A leucine on an exposed helix sits at the centre of this site, offering a nonpolar surface between an aspartate and a histidine. It belongs to the target, a STAS/SEC14 domain-containing protein from Nisaea.

Target sequence: MSIEVREHDAFVEFVGSGELSATEIMSVSAAFHSRTPKKLALWNLFDAQISYFKAEYFLQVAEKGAELARLRGEGARNAILVRNEDEGLLLHAYASTASAVSPVLHQVFLDRDDAVAWLRAGS

Starting design, a 91-residue minibinder: QIVKPVKDKEGNVLYIFLIAIKPGKWKLKILRLKDGKVEVFAEVEGSLDEIIKWIKENKEELGAKSKVDVLIKPDPKEYRSEVVEFDLDKN

Computed backbone of the complex, before any changes:
């Protein structure tokens, strides 16, 4: 399991591979935004196995994201890129939880160009 | 609202989704998390009443008792879903 951080001019990209764990998501996100906060983030989960990101962890991850939102500034966005519609449905469940506790906007995509366009619309 | 998933007879987590297709027609999609993968446990299309009847008839396979949480997507193009609790003992 790994999360690679790729910095772009307008957004940061977190590239997940293997088993996606709540602990690694929170740790990598906190480490990055604490040092070089970015308003716009792409979570590229195309090659990640998200079934290990269970609903029991959604609130904990969402609350951590809400804490980091203060560093990222108003209008922060997380685009979530997944390989297929079924994983997309699961991440919609996460996004619903996050909307309840965080000002960060979340949206799920199957297409990278759509995700990047949505992020740029927030800049 | 935080969804409370159900479990199949082997203990695998199940998430129940209800997706609007068009007026009067819905898709029930149940996802199972098994061995690190997401797979389709069940997929049924019909009216809301037909889908609720299907859920009631399959309670034991879903590990459901009197109540079950359903994730509703009233617009399949939006990122939001709503958690609604269905009371399986009501008519």
């Amino acid at each position: 399991m790994s999360i690679e951080v790729r910095e772009h001019d307008a957004f940061v990209e977190f590239v997940g591979s293997g088993e996606l764990s709540a602990t690694e998501i929170m740790s990598v996100s906190a480490a990055f935004h604490s040092r070089t906060p970015k308003k716009l983030a792409l979570w590229n989960l195309f090659d990640a196995q998200i079934s290990y990101f269970k609903a029991e962890y959604f609130l904990q991850v969402a609350e951590k994201g809400a804490e980091l939102a203060r560093l990222r500034g108003e209008g922060a966005r997380n685009a979530i890129l997944v390989r297929n519609e079924d994983e997309g449905l699961l991440l919609h469940a996460y996004a619903s939880t996050a909307s309840a506790v965080s000002p960060v906007l979340h949206q799920v995509f199957l297409d990278r160009d759509d995700a990047v366009a949505w992020l740029r619309a927030g800049s | 609202q935080i969804v409370k998933p159900v479990k199949d007879k082997e203990g695998n987590v199940l998430y129940i989704f209800l997706i609007a297709i068009k007026p009067g027609k819905w898709k029930l999609k149940i996802l199972r998390l098994k061995d690190g993968k997401v797979e389709v446990f069940a997929e049924v299309e019909g009216s809301l009443d037909e889908i609720i009847k299907w859920i009631k008839e399959n309670k034991e396979e879903l590990g459901a008792k009197s109540k079950v949480d359903v994730l509703i997507k009233p617009d399949p193009k939006e990122y939001r879903s709503e958690v609604v609790e269905f009371d399986l003992d009501k008519n």

Every structure and effect on binding here is a computed estimate, presumably sensible but never measured.

That leucine is the target's Leu89, initially covered by the binder's Phe17, Ile19, Leu31 and Lys73. Nearby, binder Lys29 forms a salt bridge with target Asp86. Each candidate makes swaps in the current lead, the best binder so far, beginning with the starting design.

## Candidate 1

What does I19A + L31K do?

Result: It ranks far worse. Binder Ile19 and Leu31, on neighbouring strands, both rest against target Leu89 in the lead. The variant cannot be placed reliably, but shortening one side chain and charging the other probably spoils that nonpolar cover.

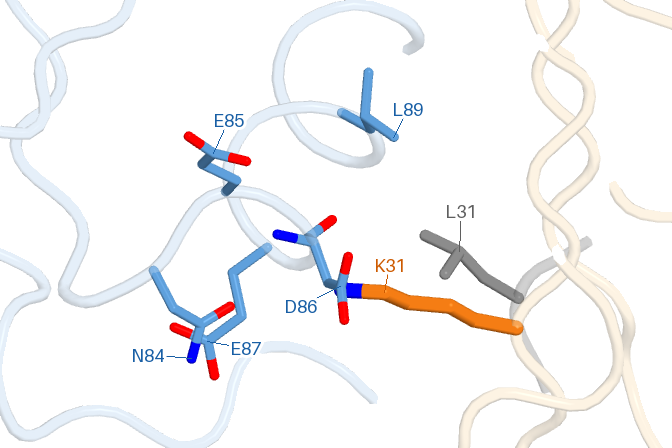
L31K on the earlier pose, with the old side chain gray, the new one orange and target residues, including Asp86 and Leu89, blue. Dashes in these pictures mark polar contacts in a single prediction; the text counts only contacts that most of the models share.

## Candidate 2

How does F17H + I19V fare?

Result: Predicted affinity decreases. Both swaps alter second-strand residues that meet target Leu89, and no dependable binding arrangement emerges. A more polar ring and a shorter side chain plausibly shield the leucine less well.

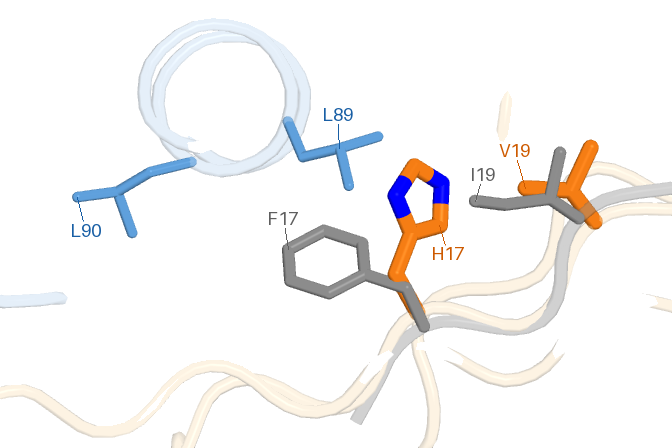
F17H + I19V on the earlier pose, beside target Leu89 and Leu90.

## Candidate 3

What follows from V38I + R80K + S81F?

Result: The modelled interface improves greatly, making this the current lead. On the fourth strand, binder Ile38 keeps valine's contact with target Ser51 and also reaches Ile50 and Glu87. In a binder loop, Phe81 retains the backbone hydrogen bond to target Ser96 while adding contact with Leu89 and His92. Binder residue 80 stays peripheral. Extra nonpolar packing probably helps, though no swap is isolated.

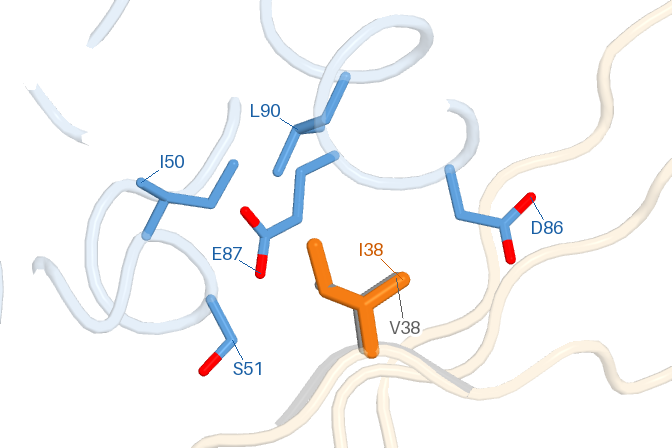
V38I among target Ile50, Ser51 and Glu87.

## Candidate 4

Where does F17Y + L31A + L33Y rank?

Result: It comes out far behind in the prediction. Binder Tyr17 and Tyr33 hydrogen-bond to the backbones of target Leu89 and Leu90 respectively, but Ala31 loses leucine's hold on target Asp86 and Leu89. The binder shifts, and its Tyr15 gives up a hydrogen bond to target Ala55. The new bonds apparently cannot repay these losses.

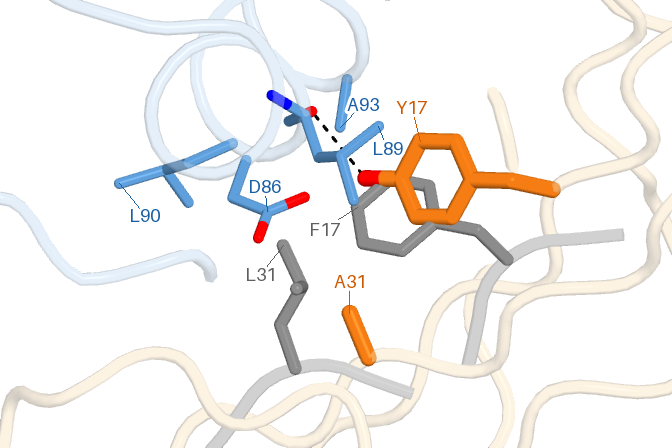
F17Y + L31A near target Asp86, Leu89 and Leu90.

## Candidate 5

What is the effect of L31V + F81S + F86I?

Result: The predicted effect is strongly negative, and the binder's placement becomes uncertain. Serine removes the ring lying against target Leu89 and His92, while valine shortens another neighbour of Leu89. Binder Phe86, on the sixth strand, has no stable target contact, so any effect there may be indirect.

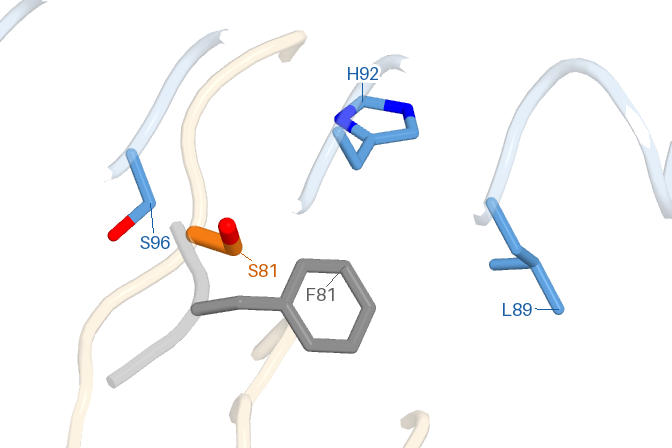
F81S beside target Leu89, His92 and Ser96.

## Candidate 6

How does L33H + K37R + F81L compare with the lead?

Result: The modelled interface deteriorates sharply. Binder residue 33 leaves target Ser51 for Lys54 and Ala55, and the repositioned binder loses its backbone hydrogen bonds to Ser51. Binder Leu81 reaches target His92 but not Leu89. Loosening at both places probably contributes.

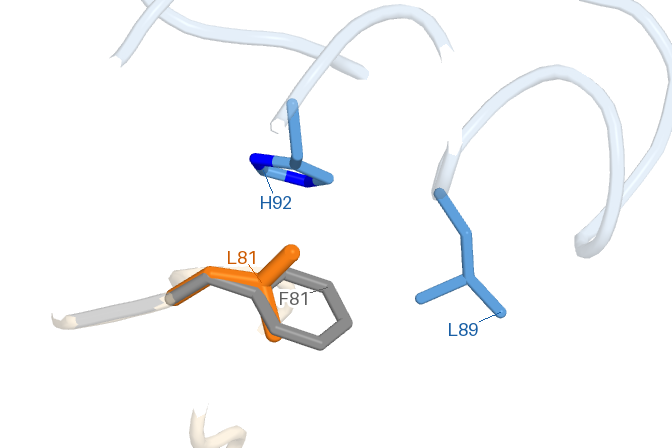
F81L near target Leu89 and His92, with the old binder laid onto the new pose.

## Candidate 7

What happens with L31V + Y79L + F81R?

Result: Predicted affinity decreases steeply. In the lead, the binder's Tyr79 and Phe81 touch target His92, while its Leu31 and Phe81 meet target Leu89. The variant has no trustworthy docking geometry; reduced packing and a charge near the leucine are plausible causes.

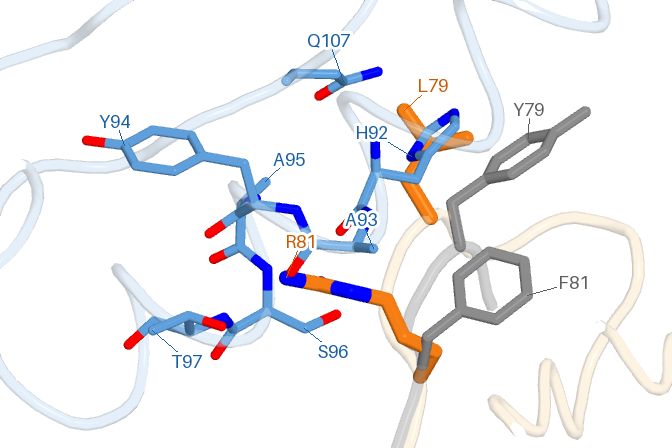
Y79L + F81R on the earlier pose, near target His92, Ser96 and Gln107.

## Candidate 8

Does F17L + L33R + I38V help or hurt?

Result: This candidate ranks much worse. It removes a ring from target Leu89, puts a charge where leucine meets target Ser51, and trims the side chain reaching target Ile50. With its placement unresolved, blame cannot be divided.

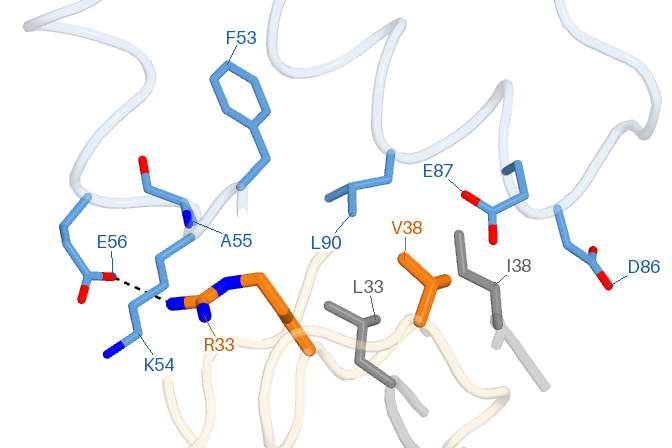
L33R + I38V with target Lys54, Ala55, Glu87 and Leu90.

## Candidate 9

How does the prediction respond to Y79L + F81Y?

Result: The pair comes out behind. Binder Leu79 still meets target His92, and Tyr81 still covers target Leu89 and His92, but the backbone bond to target Ser96 disappears. Binder Ile19 also parts from target Leu89. Scattered losses like these may add up.

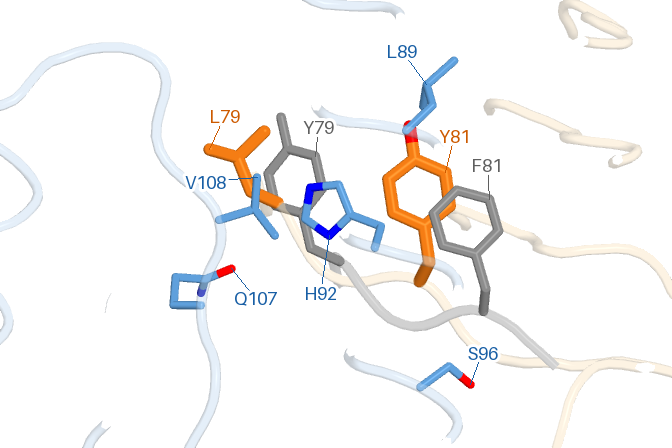
Y79L + F81Y around target Leu89, His92 and Ser96.

## Candidate 10

What does L71V + Y79N change?

Result: Predicted affinity increases, and this becomes the current lead. Binder Asn79 trades tyrosine's packing against target His92 for hydrogen bonds with Gln107 and the Val108 backbone. On the fifth strand, binder Val71 only grazes target Ala93, which the binder's Val3 and Tyr15 now contact. A small amide may suit the exposed target backbone, though the swaps are not separated.

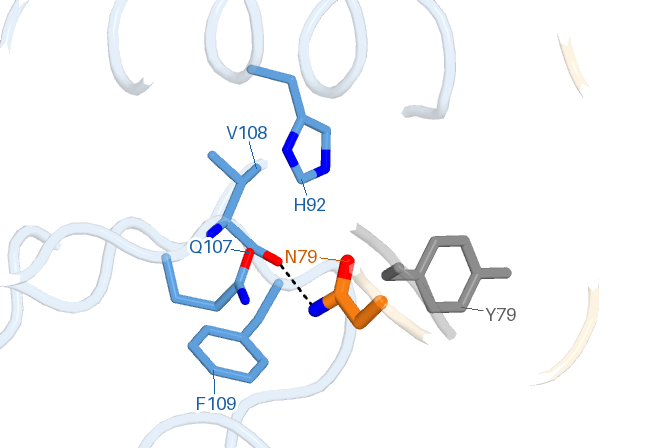
Y79N near target His92, Gln107 and Val108, with the old binder laid onto the new pose.

## Candidate 11

Where does F17L + L31N + I38T land?

Result: It falls far behind in the prediction, with no convincing bound position. The replaced binder residues collectively cover target Leu89, Leu90 and their neighbours. Asparagine and threonine probably make poor partners for those leucines, and losing the ring may compound this.

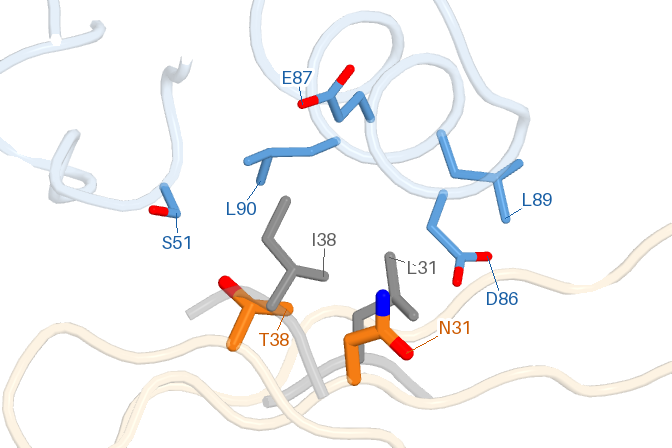
L31N + I38T on the earlier pose, facing target Asp86, Glu87, Leu89 and Leu90.

## Candidate 12

What comes of V3F + V71F + F81I?

Result: It ranks better and takes over as the current lead. The binder shifts, its loop residue 3 moving from target Ala93 to Ala55 while its Phe71 spans both. Alanines plausibly leave room for large rings. Binder Ile81 meets target His92 and Ala93 instead of Leu89 and His92, and its backbone bonds to Ser96. Credit belongs to the combination.

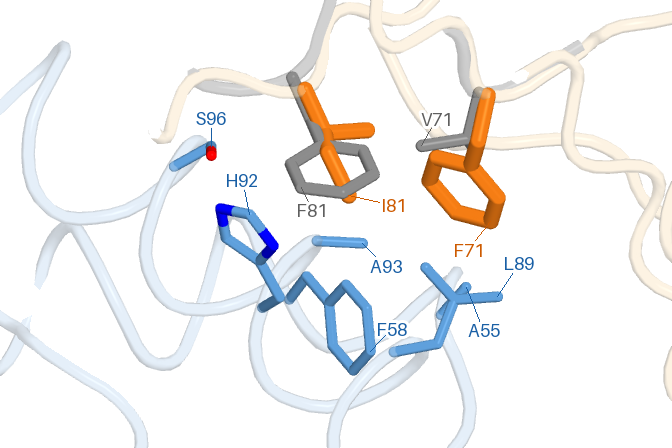
V71F + F81I near target Ala55, His92 and Ala93, with the old binder laid onto the new pose.

## Candidate 13

How does F3A + F17K + L33F perform?

Result: The modelled interface deteriorates badly. Binder Lys17 gains salt bridges to target Glu85 and Asp86, and binder Phe33 reaches target Leu90. However, the binder moves, and its residues 3 and 15 both release target Ala55. Salt bridges, which compete with water, may be poor compensation for that packing.

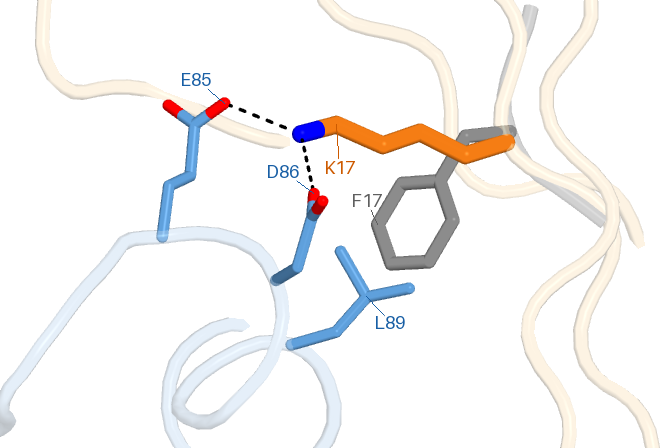
F17K beside target Glu85, Asp86 and Leu89, with the old binder laid onto the new pose.

## Candidate 14

What is predicted for I2K + K37H?

Result: The ranking is essentially unchanged, so the lead stays. Binder Lys2 lies against target Glu56 as isoleucine does, without forming a salt bridge. Binder residue 37 merely brushes target Ser51 either way.

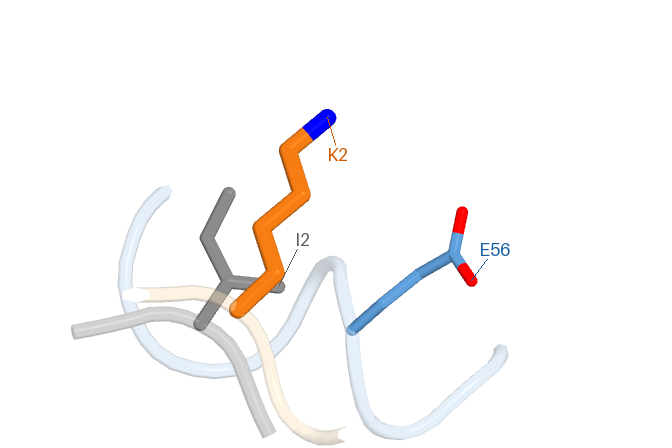
I2K next to target Glu56.

## Candidate 15

Which way does P5A + K80S move the ranking?

Result: It ranks worse. Binder Pro5 only skims target Glu56, and binder Lys80 skims target His92 and Ser96; afterwards just the Ser96 touch remains. Such faint contacts explain little, although altered loop flexibility might matter.

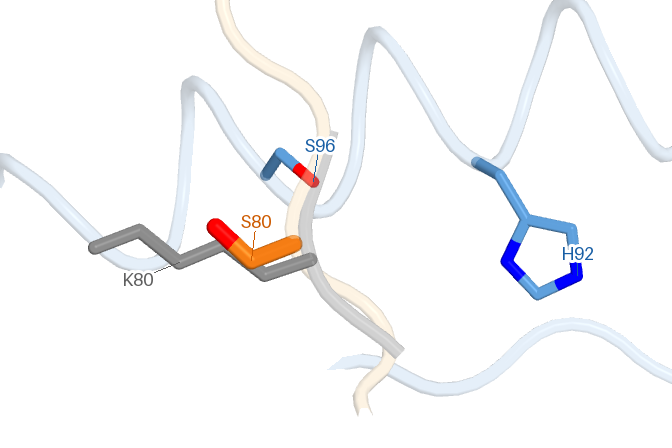
K80S near target His92 and Ser96.

## Candidate 16

How does I38V + I81Y turn out?

Result: The predicted effect is negative. Binder Val38 exchanges target Ile50 for Asp86, and binder Tyr81 exchanges target Ala93 for Leu89. The binder's Phe17 also loses target Leu90. Contacts appear elsewhere, so fit seems to matter more than simply touching the target.

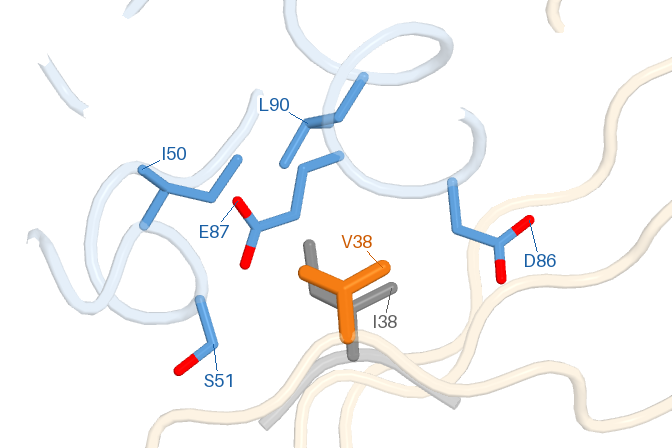
I38V among target Ile50, Ser51, Asp86 and Glu87.

## Candidate 17

What does Q1M + L14K + I21T bring?

Result: Predicted affinity decreases greatly, and the contacts do not explain why. Binder residue 1 moves its glancing touch from target Leu59 to Ala100, while binder positions 14 and 21 make no lasting target contact. Polar replacements on that second strand might disturb the binder's own fold.

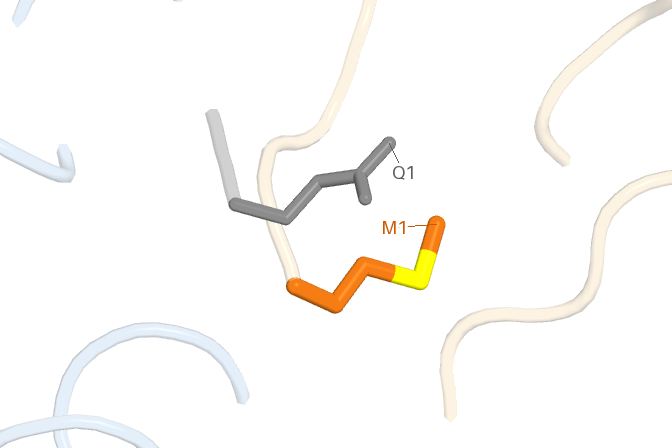
Q1M with the old binder laid onto the new pose and no target residue close enough to draw.

## Candidate 18

How does F3H + P5V + K29R rank?

Result: It ranks far worse. Binder His3 still meets target Ala55, Val5 stays marginal, and Arg29 preserves the salt bridge to target Asp86. Binder Ile2 loses target Glu56, which hardly accounts for so large a drop. A more polar ring may suit the alanine less well.

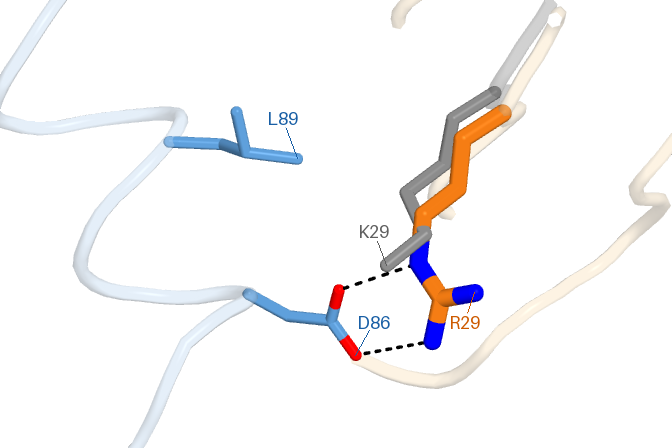
K29R beside target Asp86 and Leu89.

## The resulting design

Candidate 12 is the best overall, carrying forward swaps from candidates 3 and 10. It differs from the start by V3F + V38I + L71F + Y79N + R80K + S81I, ranks far better, and has a confidently predicted interface.

Final sequence: QIFKPVKDKEGNVLYIFLIAIKPGKWKLKILRLKDGKIEVFAEVEGSLDEIIKWIKENKEELGAKSKVDVFIKPDPKENKIEVVEFDLDKN

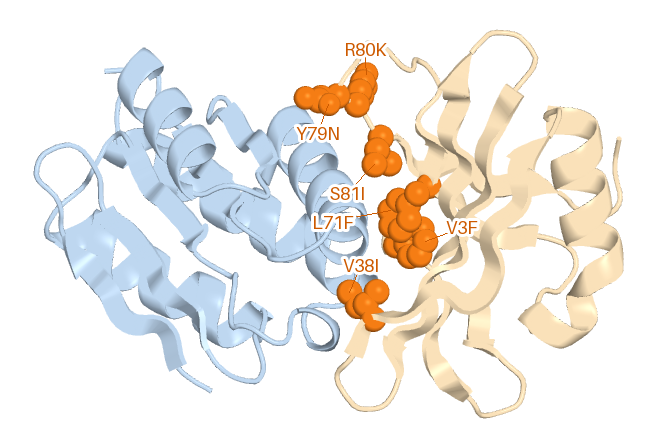
The final complex, with the target pale blue, the binder pale orange and side chains that differ from the start as orange spheres.

## What this target wants

The predictions favor a nonpolar binder sheet against the target's helical surface: Phe17 over target Leu89 and Leu90, Ile19 against Leu89, and Leu31 beside Asp86. Binder Leu33 and Ile38 rest on target Ser51, with the isoleucine also reaching Ile50. Around this core, the preferred combination places binder Phe3 on target Ala55, Phe71 across Ala55 and Ala93, and a hydrophobic residue 81 against His92. Isoleucine and phenylalanine at 81 both appear in improved candidates, although leucine does not.

Polar contacts complete the modelled interface. Binder Lys29 pairs with target Asp86, and binder Tyr15 bonds to the target's Ala55 backbone. The backbones of binder Gly36, Asn79 and Ile81 bond to target Ser51, His92 and Ser96 respectively.

Because swaps come in groups, preferences at single positions remain inferences. The predictions disfavor combinations that shrink binder positions 17, 19, 31 and 38 or make them polar, replace Leu33 with a ring or a charge, or put polar residues at 14 and 21. They also argue against gaining a hydrogen bond or salt bridge at the expense of the central nonpolar packing.